# Side-chain substitutions in a minibinder against a HigA family antidote protein

Target sequence: MITLKDVDPNMIANNLTPQHVSAPGYLLADEIAERGITVERFAQLTGIDAESLRGIIDGQAPITPAHAMIFEAALGIRANIWLGLQADYDMQKERSNKSFVERLRSIRKIAAVL

Starting binder sequence: SPNLSEEEIIALAYLRDAISREEDEGIPVPISPEDLEELFSIVEDLYRRYIRGDEEASTPVAMLIINSKRYLKKKMAQ

The predicted pose of the binder on its target:
Amino acid sequence: MITLKDVDPNMIANNLTPQHVSAPGYLLADEIAERGITVERFAQLTGIDAESLRGIIDGQAPITPAHAMIFEAALGIRANIWLGLQADYDMQKERSNKSFVERLRSIRKIAAVL
Amino acid sequence: SPNLSEEEIIALAYLRDAISREEDEGIPVPISPEDLEELFSIVEDLYRRYIRGDEEASTPVAMLIINSKRYLKKKMAQ
């Protein structure tokens, strides 16, 4: 049994904020695999071409609102979960972009004196 | 945030730390078969309720539930 002494107290105090942001395509891959469905079969059922689905699974293409609504209809997982995971992933990628972060810092300096 | 039980909070916090240690730092986190079964049971119930079900979770909590399930499945397959 896992107890409080097995958990760093600082981890409990951090309100369960995740340290690692995964691409939402892993959720799609896990769900179709658990249901025994191939990407090709899921493509036929949803009308989304298999290449597009593989791009999402591989993290090379985003989940759009249309995708999220289709995945909710097909899998029963709310569209807002899909879109929220995508938004958090996109934000993490932008935060790792040094030139973009420096541009934001510059914008903040200008806005602060308006 | 969802109204998680103390047991659920402890399980998710433990798994968040374990994932960070193994995936970010490369430090193995041994977990007994008994603890794996207990953690998986808790996380599967959370997944069923908050991811596949109608209970609401914030995006950070939903992501942690999803990542915890994935991590445990990999651990149990080893």

The target is a HigA family addiction module antidote protein from Prevotellaceae, and the binder is a helical design of 78 residues. The site spans the target's N-terminal segment, from Met1 to His20, a helix bearing Tyr26 and the acidic Asp30, Glu31 and Glu34, and a partly hydrophobic stretch from Gly76 to Asp88. All structures and outcomes here are computed, and none has been checked by experiment.

## The central interface

Trial 1 makes I51K in binder helix 2 and ranks lower than the starting design. Ile51 rests against target Ile77, whereas lysine forms a salt bridge with target Glu31 and lies near the positive Arg35. Binder Arg52 loses its own bridge to Glu31, so the substitution probably gives up a hydrophobic contact for little electrostatic return.

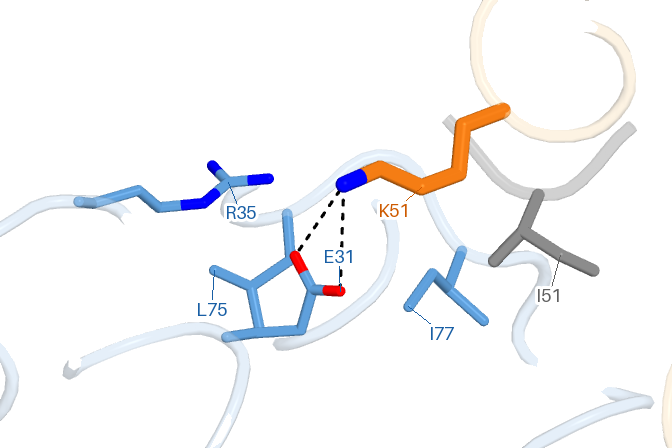
I51K near target Glu31, Arg35 and Ile77, with the old binder laid onto the new pose, the old side chain gray, the new one orange and target residues blue. The close-ups each come from a single predicted structure, whose polar contacts are dashed; the text follows the consensus of the predictions, so the two can differ.

Trial 2, N67W in helix 3, leaves predicted affinity about the same. A hydrogen bond to target Ser22 gives way to packing against Pro18 and Val21, apparently an even exchange.

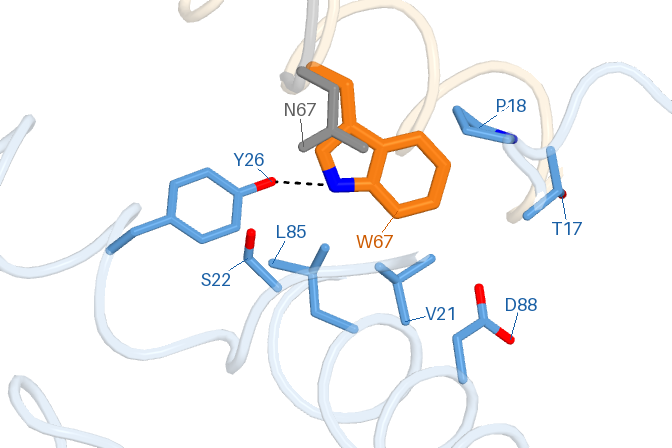
N67W among target Pro18, Val21, Ser22 and Tyr26.

## The target's N-terminal end

In trial 3, E38V in helix 2 ranks about level with the start. Glu38 lies against target Met1, while valine makes no lasting target contact, suggesting that this packing contributes little.

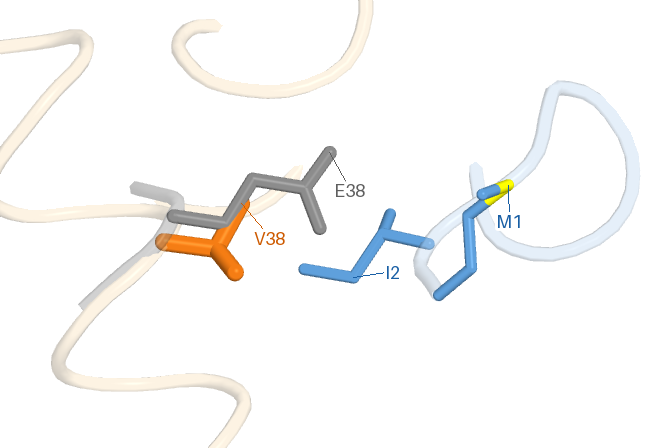
E38V beside target Met1 and Ile2.

Trial 4 places E6I in helix 1, with no appreciable change in rank. Glu6 only grazes target Leu4, and isoleucine finds no stable partner for its hydrophobic surface.

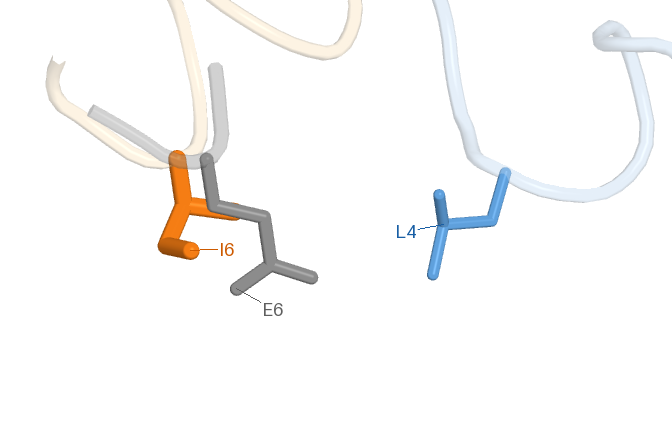
E6I with target Leu4.

With E7R in helix 1, trial 5 increases predicted affinity. Glu7 has no persistent target contact, but the longer arginine packs against target Ile2 and hydrogen bonds to its backbone. Elsewhere, binder Arg70 trades a hydrogen bond to target Ser22 for a salt bridge with Asp30, so the benefit may be partly indirect. The E7R variant becomes the best design so far.

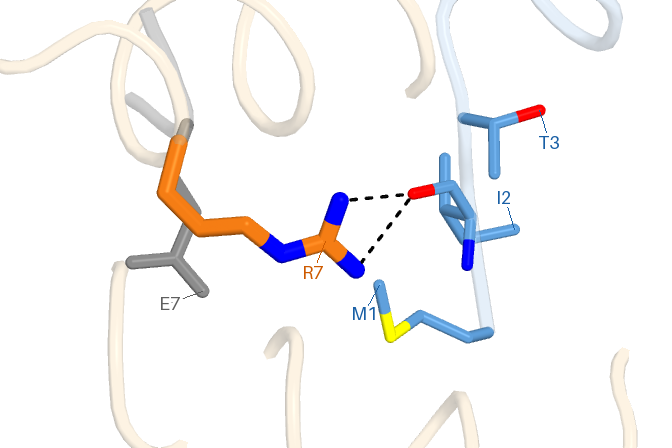
E7R next to target Met1, Ile2 and Thr3.

## Contacts around target Glu31, Met11 and Ile81

Trial 6, Y47Q in helix 2, is inferior by the score to the E7R design and is set aside. Glutamine preserves the hydrogen bond to target Glu31 but lacks the aromatic ring's packing against it. The bridge from binder Arg70 to target Asp30 also disappears, and either loss could account for the decline.

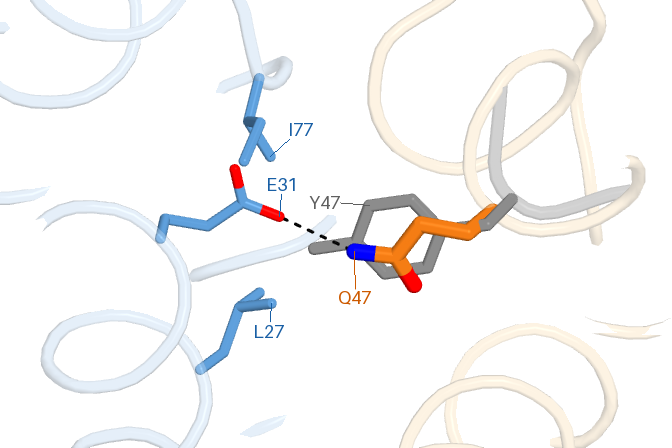
Y47Q with target Leu27, Glu31 and Ile77.

Trial 7 combines D17N/A62V and ranks higher. In helix 1, asparagine keeps the packing against target Met11 while removing a negative charge near target Asp8. In helix 3, valine brushes target Ile81 and Leu85, where alanine had no regular contact. Binder Asp24 also gains a hydrogen bond to target His20, while binder Arg7 loses its bond to Ile2. Neither substitution can be credited alone, and both are carried forward.

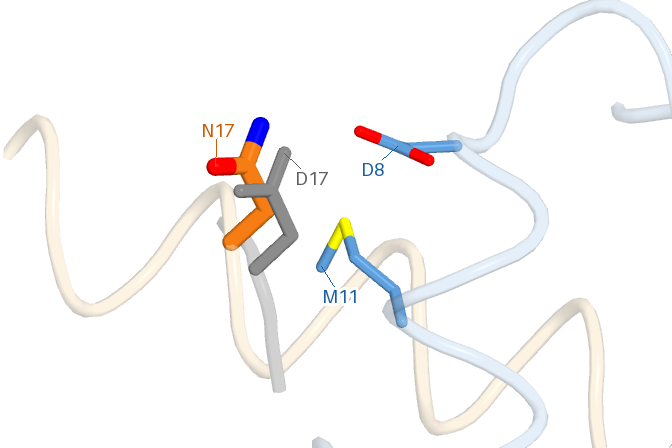
D17N near target Asp8 and Met11.

## The face of binder helix 3

In trial 8, N67T ranks about the same as the best design so far and is not retained. Asn67 now only skims target Pro18 and His20, and threonine makes similarly faint contact with Tyr26, so little seems to be at stake.

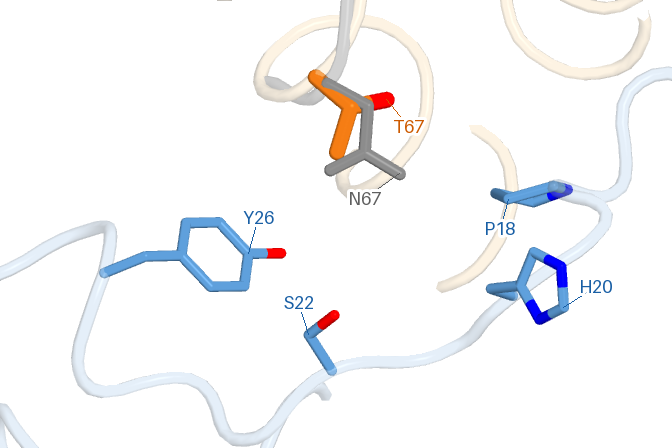
N67T with target Pro18, His20, Ser22 and Tyr26.

Trial 9 introduces M63A, and predicted affinity increases. Methionine packs against target Pro18, Val21, Leu85 and Asp88, whereas alanine only lightly meets Pro18, Tyr26 and Leu85. Neighbouring binder Leu64 gains contact with Pro18. The smaller side chain may let the helix settle more comfortably, although the contacts alone do not explain the gain. M63A joins the best design so far.

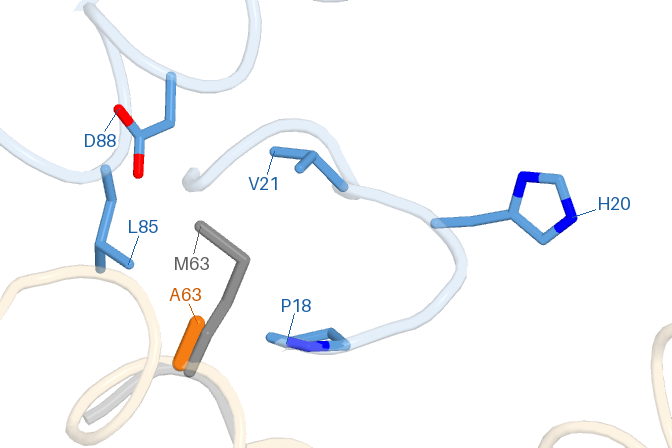
M63A among target Pro18, Val21, Leu85 and Asp88.

Trial 10, K73R, is comparable by the score. Either positive side chain forms a salt bridge with target Glu34, which plausibly makes them interchangeable, and Lys73 stays.

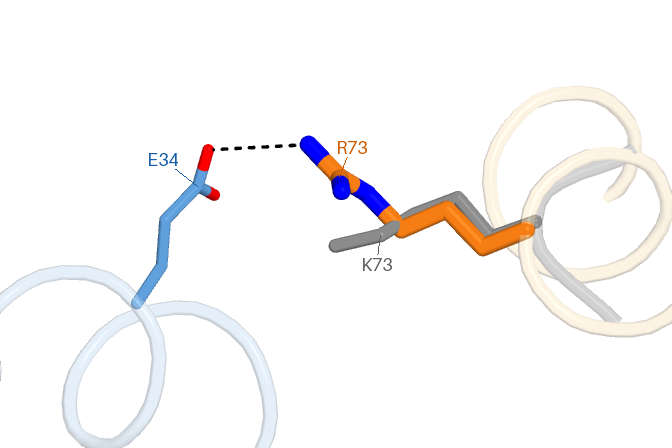
K73R opposite target Glu34.

Pairing N67V/K73R in trial 11 leaves the rank essentially unchanged. Valine packs against target Tyr26 in place of the hydrogen bond that Asn67 now makes to it, and Arg73 maintains the bridge to target Glu34. Since K73R alone is neutral, polar and nonpolar contact with Tyr26 appear to serve equally well. Neither substitution is kept.

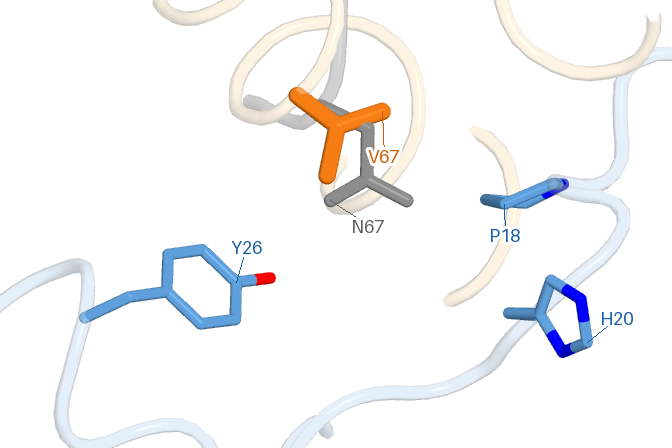
N67V near target Pro18, His20 and Tyr26.

Trial 12 makes P60V, and predicted affinity decreases. Valine retains proline's contact with target Thr17 and adds Pro18, but adjacent binder Thr59 loses its packing against target Gly84, Leu85 and Asp88. Proline restricts the backbone and often suits the first turn of a helix, so it may help position Thr59. Pro60 remains.

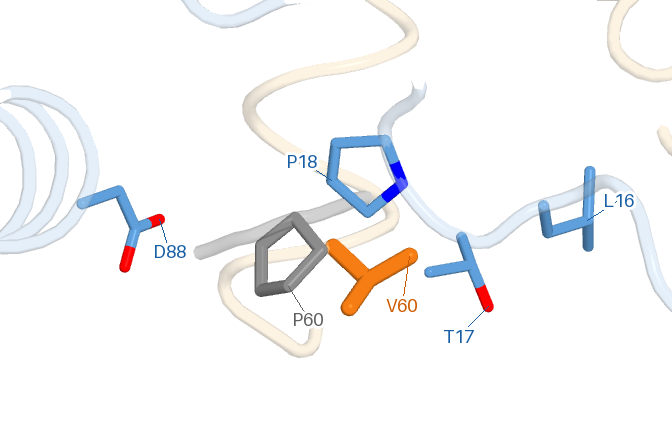
P60V with target Leu16, Thr17, Pro18 and Asp88.

## Charged contacts around target Glu34

In trial 13, R52Q in helix 2 ranks on a par with the best design so far and is not adopted. Arginine bridges to target Glu31 and Glu34 but also sits near target Arg35, while glutamine just reaches Glu31 and Gly76. Lost attraction and relieved repulsion may roughly cancel.

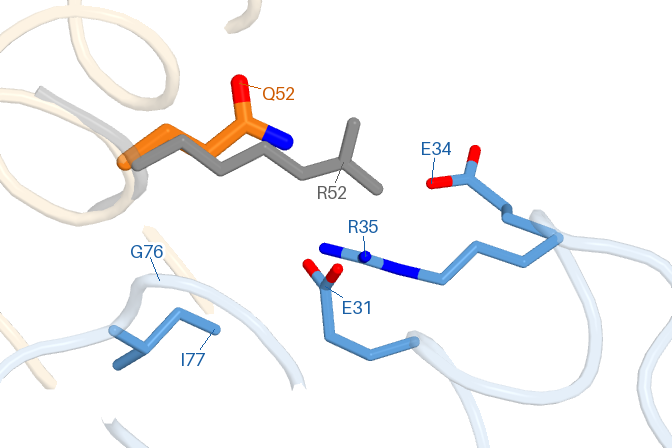
R52Q with target Glu31, Glu34, Arg35 and Gly76.

Trial 14 tests D35M/K73V, and predicted affinity holds steady. Position 35 in helix 2 exchanges a marginal contact with target Ile2 for one with Val7, and Val73 gives up the salt bridge to target Glu34. That bridge appears dispensable, unless methionine compensates for it. The pair is not carried forward.

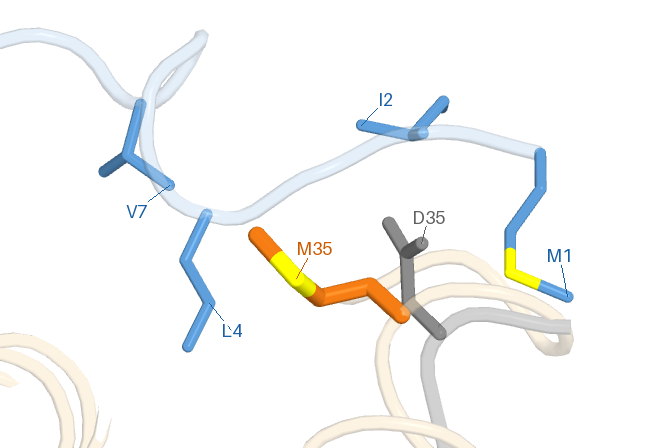
D35M near target Met1, Ile2, Leu4 and Val7.

## Binder helix 1 and the patch around target Ile77 and Ile81

Trial 15, R16H/I51A, ranks far lower and is discarded. Arg16 in helix 1 hydrogen bonds to the target Thr17 backbone and to Gln19, and packs against Ala13 and Gln19. The shorter histidine keeps only the Gln19 packing. Alanine at 51 reduces the contact with target Ile77 to a light touch, and binder Thr59 and Pro60 also lose contacts. Weakening two separate anchors probably explains the large drop, but their shares cannot be separated.

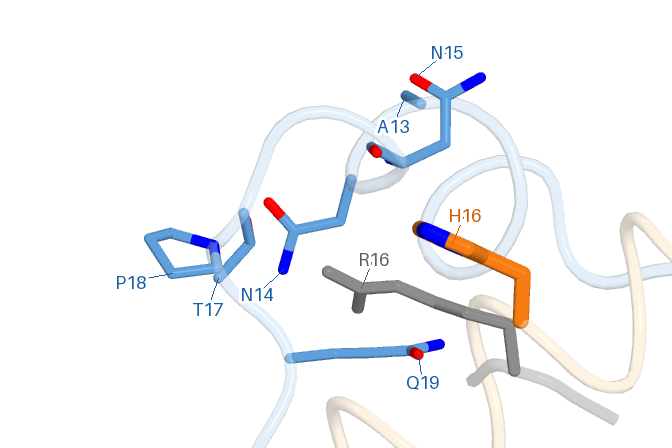
R16H with target Ala13, Thr17 and Gln19.

In trial 16, N17E/V62I is about equal by the score to the best design so far, which stays in place. Asn17 packs against target Met11 and hydrogen bonds to its backbone, whereas glutamate hardly meets it. Isoleucine at 62, like valine, only brushes target Ile81. Binder Asp54 gains a backbone hydrogen bond to target Arg78, which may offset the loss. Tolerance of an acid at 17 cautions against attributing trial 7 to charge removal alone.

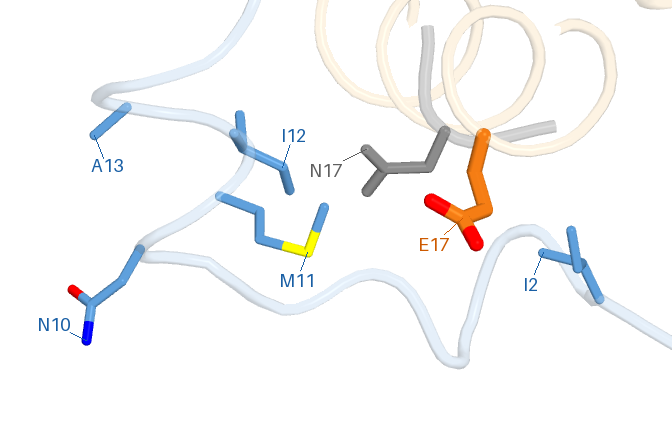
N17E near target Asn10, Met11 and Ile12.

## The complete interface

The overall best design carries E7R/D17N/A62V/M63A. It ranks far higher than the start, and its interface is predicted with confidence.

Final binder sequence: SPNLSEREIIALAYLRNAISREEDEGIPVPISPEDLEELFSIVEDLYRRYIRGDEEASTPVVALIINSKRYLKKKMAQ

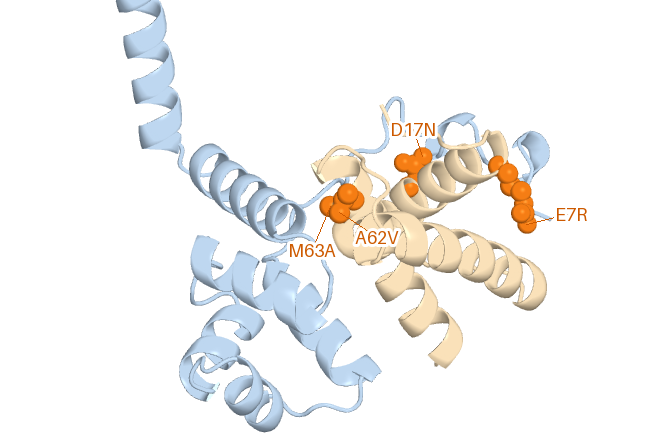
The final complex, with the target pale blue, the binder pale orange and the side chains that differ from the start as orange spheres.

The predictions favor a binder that holds both the target's N-terminal segment and the surface around Glu31 and Ile77. The apparent anchors on the binder are a long hydrogen bond donor at 16 (changed only together with 51), an aromatic residue that can hydrogen bond at 47, and a substantial hydrophobic side chain at 51. Proline is preferred to valine at 60, with Thr59 seated against target Gly84, Leu85 and Asp88. Backbone hydrogen bonds from binder Tyr50, Gly53 and Glu55 to target Arg78 complete this patch.

The predictions also favor a small residue at 63, Asn17 together with Val62, and arginine at 7, although Arg7 keeps no firm target contact in the final model. Binder positions 6, 35, 38, 52, 67 and 73 tolerate the substitutions tried without benefiting from them. The changes to avoid for predicted affinity are lysine at 51, glutamine at 47, valine at 60 and, above all, shortening Arg16 and Ile51 together.